Client: What are the target and the starting binder?

Consultant: The target is a DUF4488 domain-containing protein from Alteromonas, possibly just one domain of it: MKRAFLTVITVSLILSSNYTIAKTLKSTEYEFIGHWSFSKAETIESFENSEMNEEEVHKFSKILKNQEIVISDGLYSVYPSRGNPIRTHFSLITPPDDEGCFVLQFEDTRIPLDIQQNTFCIREGKLLLPALKGAEEVYNRKL

The starting design is a 64-residue minibinder: MKKEKIEELKKIFFSSAPSPKVISLVIKFIILLERIEEEEEDEDEAEELIEEAEELVEVVKSSQ

Predicted starting complex, target first:
Amino acid sequence: MKRAFLTVITVSLILSSNYTIAKTLKSTEYEFIGHWSFSKAETIESFENSEMNEEEVHKFSKILKNQEIVISDGLYSVYPSRGNPIRTHFSLITPPDDEGCFVLQFEDTRIPLDIQQNTFCIREGKLLLPALKGAEEVYNRKL
Amino acid sequence: MKKEKIEELKKIFFSSAPSPKVISLVIKFIILLERIEEEEEDEDEAEELIEEAEELVEVVKSSQ
């Protein structure tokens, strides 16, 4: 075997291995992928434990509605209890960190540019969406 | 009438400072607007939806 032949084989194996590893990592299903059901009780508890005062908890709790969120590869779908669902494409900007938090970039012209990037978290198997005053909306996985 | 109210609510909601707005409220508002625009036959339902949208606007305004 000539040195040129061994060099070509070595480079090909390295590139193939790196490509396979990168492709496998991109196809890994993240914990946030799935079907999520709104928890009103846990959300109100989050409001009560936040910077909100009692009046704010009461006021902001009144607009809470049951809904479901389905997160799939590149698609964020909100199913209200009544009415048509909203489906929004997204890109993953930051994968989940050590605290379970990740950043989605929404790609929807109905959403203002200044809130197209949003940080969500998974903690204790719950999907946590940011709410007002540093509180969170709590979602549980639906089987 | 209804269209004018919808455009007024949109203007107020989206003109609020960015920091009070959160994605969950924006999506709720969009869902309500689409339901209002699709509701042609039931005036009581459309008015109820407009009232819900007004509540979201007040939440955003009061959180500034």

Every structure and binding outcome here is a model's prediction, not an experimental finding.

Client: Where does the binder sit?

Consultant: Its second helix lays Ile23, Val26, Ile27, Ile30 and Ile31 across a largely hydrophobic target surface that includes Tyr76, Val78, Ile86, Phe106, Ile111 and Ile115. Its third helix meets the target's Phe60 and Ile63, with salt bridges around the site.

Client: What does S19G do?

Consultant: It ranks about level with the parent sequence, meaning the best design so far. Binder position 19, in the loop before the second helix, makes no lasting target contact as serine or glycine. The mutation is not kept.

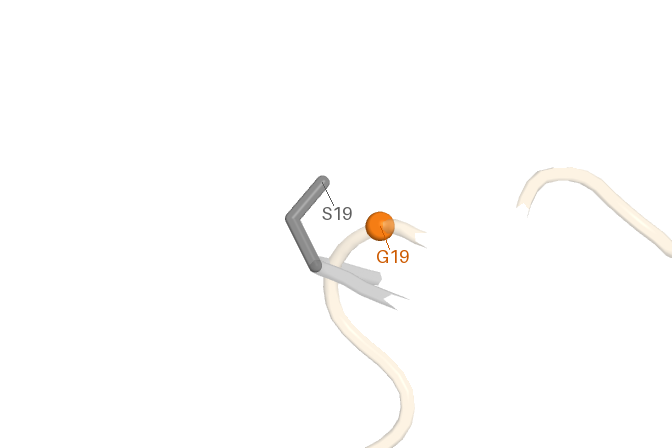
S19G, with no target residue near enough to draw; close-ups show old side chains in gray, new ones in orange and target residues in blue. Here and below, any dashes link polar atoms that lie close in one sampled model; the discussion ignores those that don't recur across predictions.

Client: And K21P, in the same loop?

Consultant: Computed binding is essentially unchanged. The binder's Lys21 only grazes the target's Asp114 and Ile115, so there seems little to lose. Proline brushes Ile115, and the neighboring binder Pro20 now rests against it. The parent sequence stays.

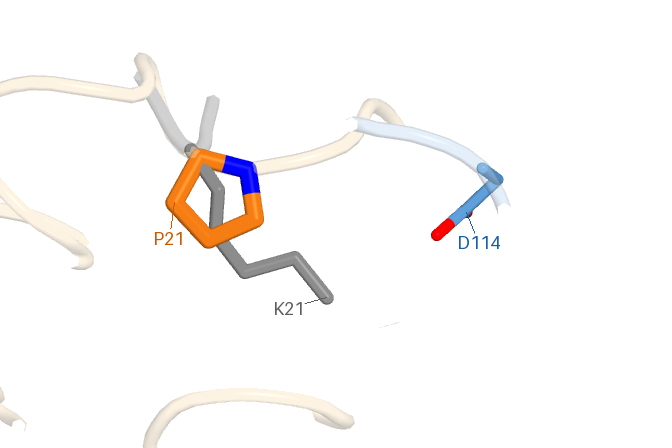
K21P beside the target's Asp114.

Client: What about K21L/S24Y?

Consultant: This variant ranks far lower and is dropped. The binder's Ser24, in the second helix, had hydrogen-bonded to the target's Glu137, but no reliable pose emerges for either new residue. Tyrosine may be too bulky there, though its effect cannot be separated from that of the loop leucine.

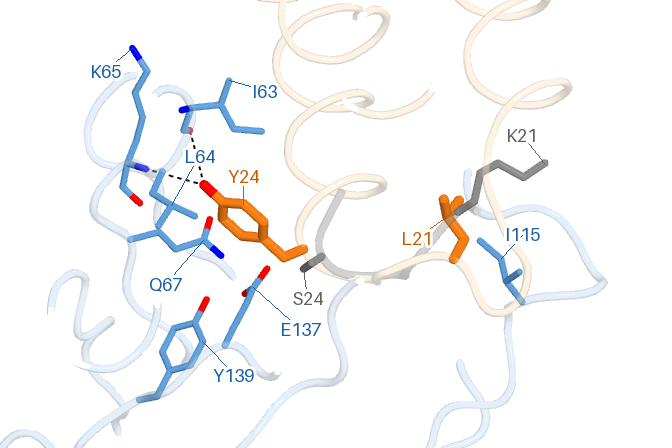
K21L/S24Y with target residues including Leu64, Lys65, Gln67, Ile115 and Glu137.

Client: How does I23G/V26A fare?

Consultant: Computed binding goes down sharply, so the pair is discarded. The binder's Ile23 nestles against the target's Phe106, Ile111, Asn118 and Phe120, and Val26 against Ile111 and Ile115. Glycine and alanine hardly reach the target, and the binder's Ser24 loses its bond to Glu137. Stripping away so much hydrophobic packing probably outweighs the contacts gained nearby.

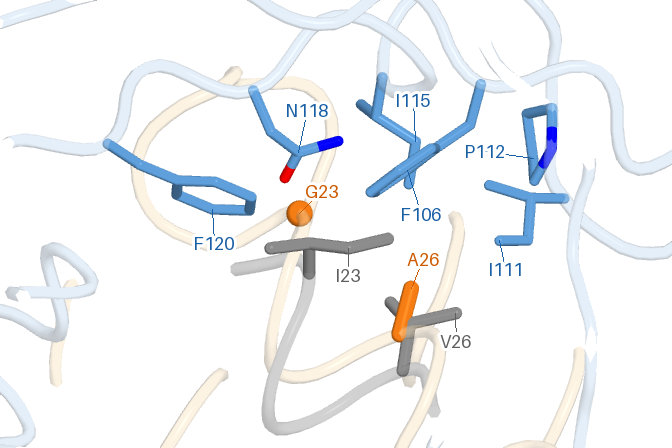
I23G/V26A with the target's Phe106, Ile111, Ile115, Asn118 and Phe120.

Client: What happens with K28D?

Consultant: The ranking hardly moves, and the parent sequence stands. The binder's Lys28, in the second helix, forms a salt bridge with the target's Glu137, whereas aspartate only skims the target's Lys65 and Gln67. Tolerating a charge reversal suggests that this bridge contributes little, perhaps because water competes for the charges.

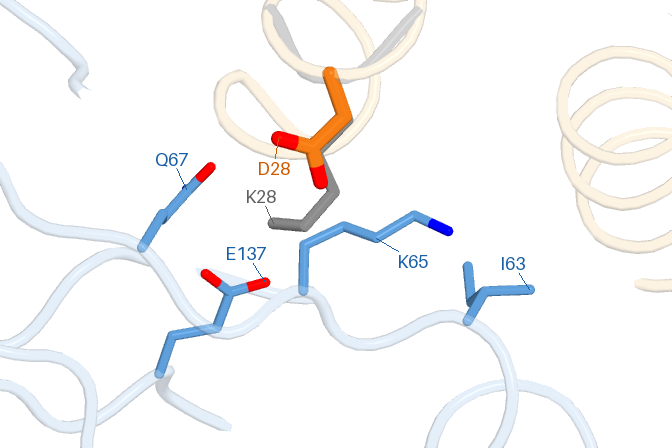
K28D with the target's Ile63, Lys65, Gln67 and Glu137.

Client: And K21R/I23L?

Consultant: No real change in affinity is expected, and neither mutation is kept. The binder's Leu23 fills the same target pocket as isoleucine, as suits a hydrophobic residue of equal size. Arg21 turns a glancing contact into a salt bridge with the target's Asp114, with no net benefit for the pair.

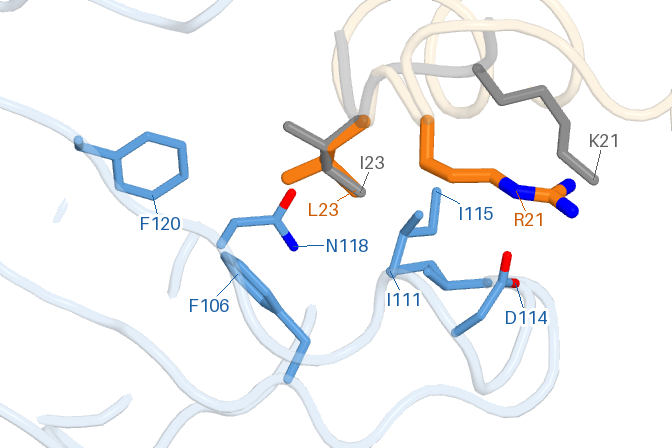
K21R/I23L with target residues including Phe106, Ile111, Asp114 and Phe120.

Client: What does I23G do alone?

Consultant: The modelled interface deteriorates greatly, and the variant is set aside. Packing against the target's Phe106, Ile111 and Phe120 gives way to a backbone hydrogen bond with Asn118. The pose shifts, pulling the binder's Ile27 off the target's Val78. Glycine also favors helices poorly. This mutation is damaging without V26A, which points to position 23 as a hydrophobic anchor.

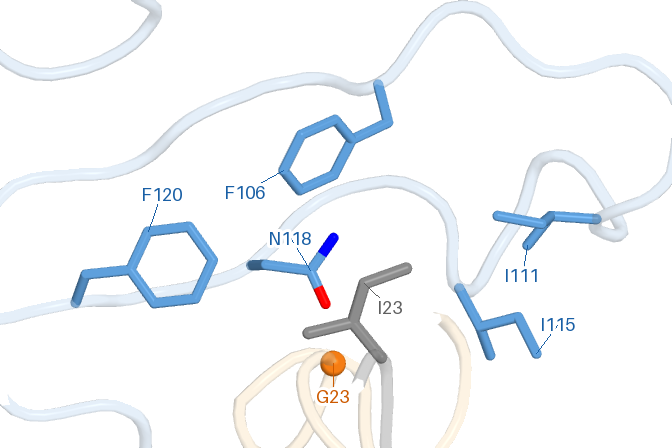
I23G with the target's Phe106, Ile111, Ile115, Asn118 and Phe120.

Client: What about P20A?

Consultant: Computed binding goes up, and this variant becomes the parent sequence. Proline and alanine at this binder loop position both make only slight contact with the target's Leu132, so their contacts do not explain the gain. Alanine may let the loop settle differently: in the new parent sequence, the binder's Lys21 lies against the target's Pro112 and forms a salt bridge with Asp114.

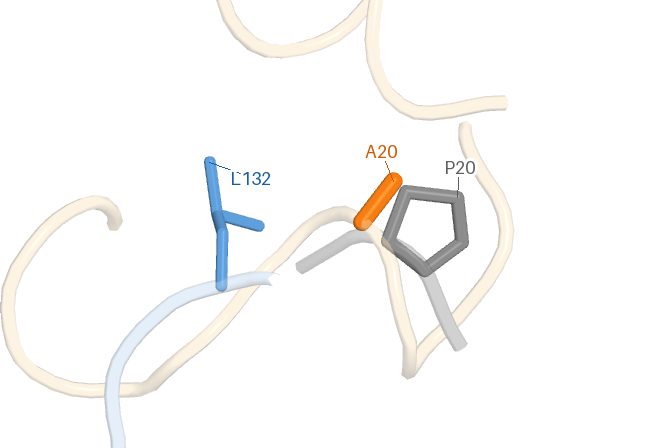
P20A beside the target's Leu132.

Client: How does L56H do on that background?

Consultant: It ranks lower and is not retained. In the binder's third helix, histidine leans on the target's Ile63 just as leucine does, but a polar ring may suit that aliphatic neighbor less well. Contacts also rearrange elsewhere, with some gained, while the binder's Glu38 loses its hydrogen bond to the target's Asn84. The cause may therefore not be local.

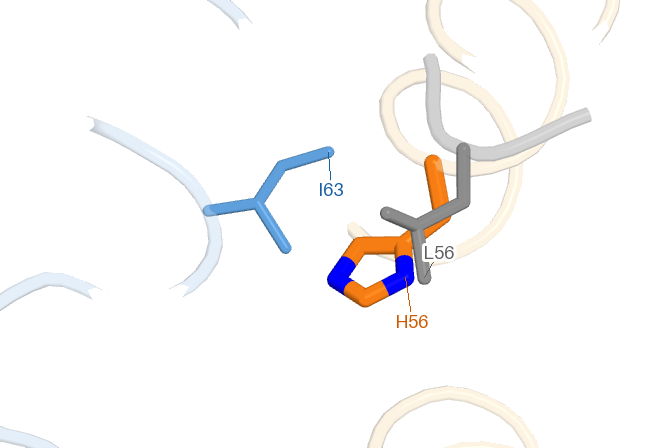
L56H beside the target's Ile63.

Client: And S24G?

Consultant: The modelled interface is about as good as before, so the binder keeps Ser24. Glycine gives up the hydrogen bond to the target's Glu137 and remains only loosely in contact, suggesting that the bond is dispensable.

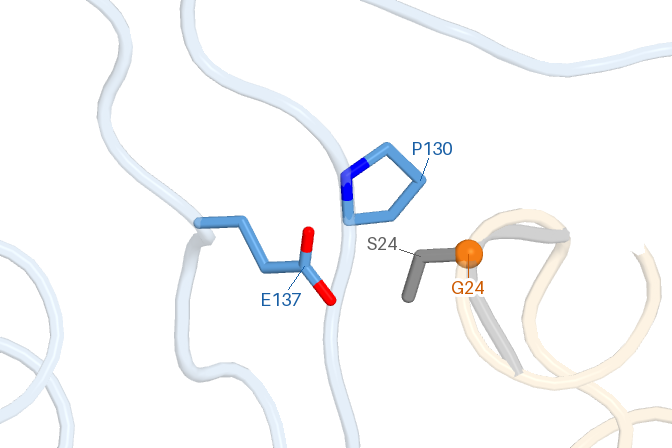
S24G with the target's Pro130 and Glu137.

Client: What does K21P do now that Ala20 is present?

Consultant: This time it is expected to reduce affinity, and it is dropped. Proline merely brushes the target's Ile115, giving up lysine's contacts with Pro112 and Asp114, and the binder's Pro18 also leaves Asp114. The same mutation was neutral earlier, plausibly because Lys21 was then scarcely engaged.

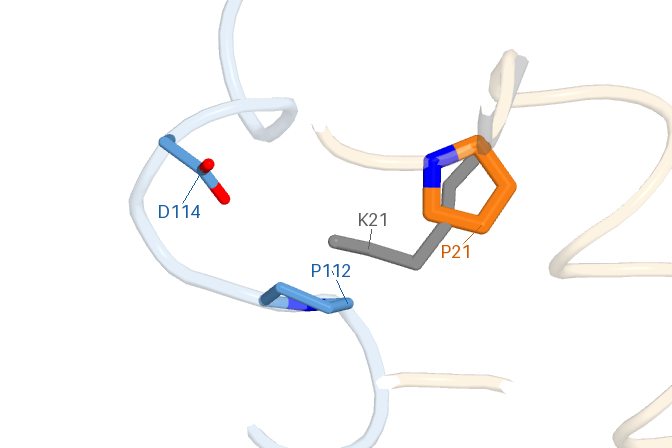
K21P with the target's Pro112 and Asp114.

Client: What about K21V/V59I?

Consultant: The pair ranks worse, leaving the parent sequence in place. Like proline, the binder's Val21 is short and uncharged, and loses the target's Pro112 and Asp114. In the third helix, the binder's Ile59 keeps valine's packing on the target's Phe60 and Ile63 and adds the target's Lys59. The loop change is the likelier cause, though this variant does not isolate it.

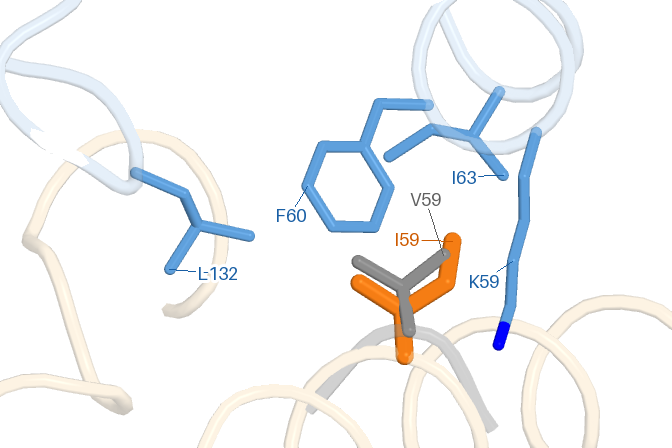
V59I with the target's Lys59, Phe60, Ile63 and Leu132.

Client: And K11R/S24G?

Consultant: Computed binding holds roughly steady, and neither is carried forward. Position 11, in the binder's first helix, has no persistent target contact as lysine or arginine. The binder's Gly24 again gives up the hydrogen bond to the target's Glu137 at no apparent cost.

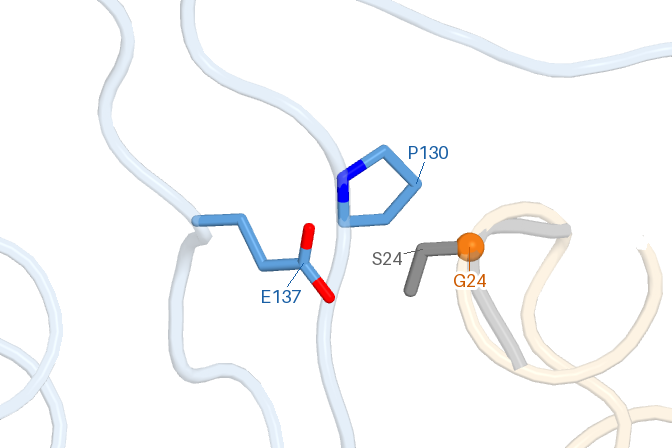
S24G with the target's Pro130 and Glu137 drawn nearby.

Client: How does S24Y fare by itself?

Consultant: The modelled interface deteriorates, so serine stays. In place of serine's hydrogen bond to the target's Glu137, tyrosine presses against Leu64, Gln67 and Glu137 and hydrogen-bonds to the backbone of Lys65. Since glycine is tolerated, crowding is a likelier explanation than the lost bond. Extra contacts need not mean a better fit.

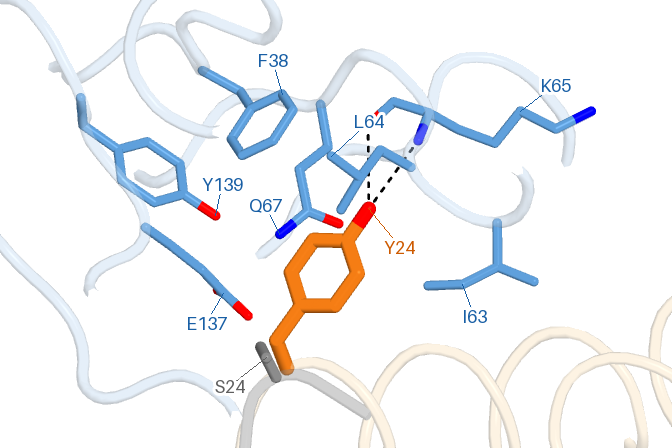
S24Y with target residues including Leu64, Lys65, Gln67 and Glu137.

Client: What does S62F do?

Consultant: It ranks about the same and is not adopted. Near the end of the binder's third helix, serine scarcely reaches the target's Lys59 and Phe60, while phenylalanine lies against both, plus the target's Glu55 and Glu56. Meanwhile the binder's Lys21 loses its bridge to the target's Asp114, and its Ser63 leaves Leu132. Gains and losses may cancel.

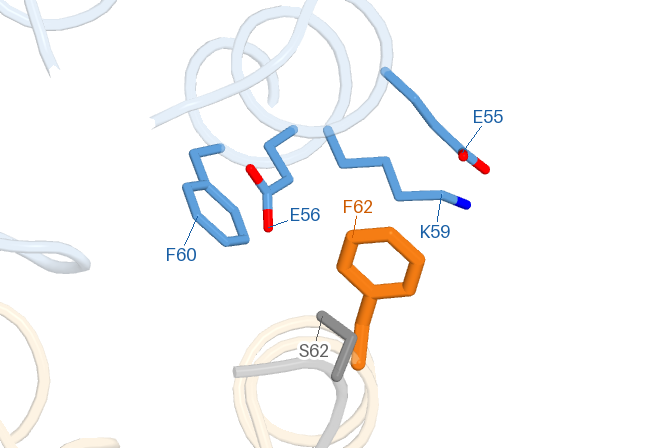
S62F with the target's Glu55, Glu56, Lys59 and Phe60.

Client: And F14W/V22Q?

Consultant: Computed binding goes down, and the pair is discarded. In the binder's first helix, tryptophan sits on the target's Pro112 as phenylalanine does. In the loop, valine's packing on the target's Ala131 and Leu132 becomes glutamine's on Pro130 and Ala131. The binder's Lys21 also loses Pro112 and Asp114. Either the larger ring or the polar amide could be unsettling the loop.

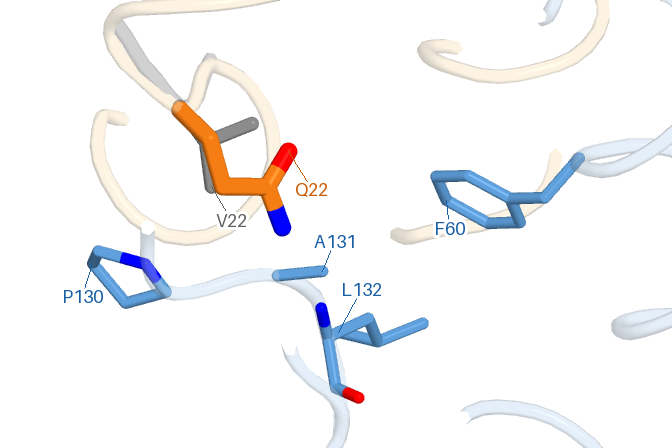
V22Q with the target's Phe60, Pro130, Ala131 and Leu132.

Client: What about V26T/K28R?

Consultant: Together they are expected to enhance affinity, and both enter the parent sequence. The binder's Thr26, similar in shape to valine, keeps the contact with the target's Ile115. Arg28 retains the salt bridge to the target's Glu137, adds packing on Leu64 and Gln67, and hydrogen-bonds to the backbone of Lys65. Arginine's broad guanidinium group can engage several partners, which may explain the gain, but neither mutation appears alone, so the credit belongs to the pair.

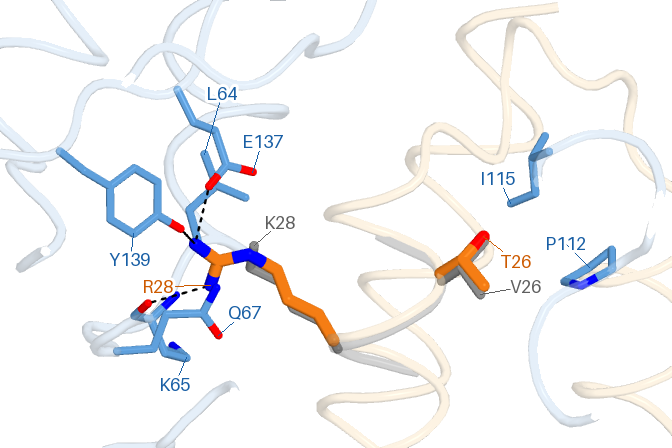
V26T/K28R with target residues including Leu64, Lys65, Gln67, Ile115 and Glu137.

Client: Which design is best overall?

Consultant: The one carrying P20A/V26T/K28R, which ranks far higher than the start and has a confidently predicted interface: MKKEKIEELKKIFFSSAPSAKVISLTIRFIILLERIEEEEEDEDEAEELIEEAEELVEVVKSSQ

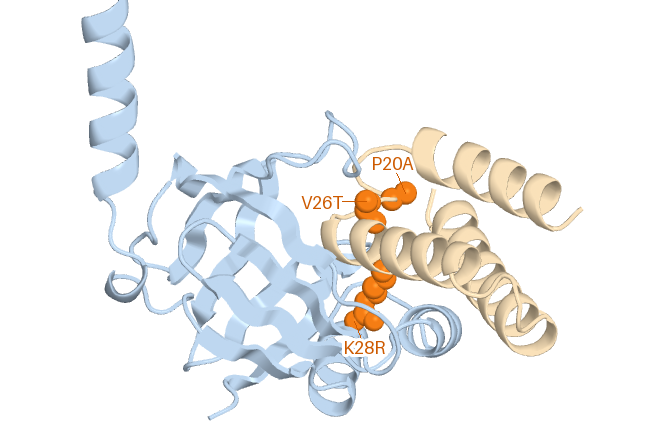
The final complex, with the target in pale blue, the binder in pale orange and side chains that differ from the start as orange spheres.

Client: So what does this target want from a binder?

Consultant: The predictions favor a hydrophobic helix face anchored at binder position 23, with isoleucine or apparently leucine against the target's Phe106 and Ile111. The binder's Ile27, Ile30 and Ile31 continue that face over the target's Tyr76, Val78 and Ile86, and its Glu34 and Glu45 pair with the target's Arg110 and Arg82, though none of these is varied here.

In the binder's loop, the predictions favor Ala20, with a long, positive side chain at 21 reaching the target's Pro112 and Asp114. Along the second helix, they favor a small residue at 24, and Thr26 together with Arg28, which spans the target's Glu137 and Lys65 backbone.

They argue against glycine at binder position 23, tyrosine at 24, histidine at 56, proline at 21 once Ala20 is present, and the pairs K21V/V59I and F14W/V22Q. Filling the hydrophobic pocket appears to matter more than preserving any single polar bond at the rim.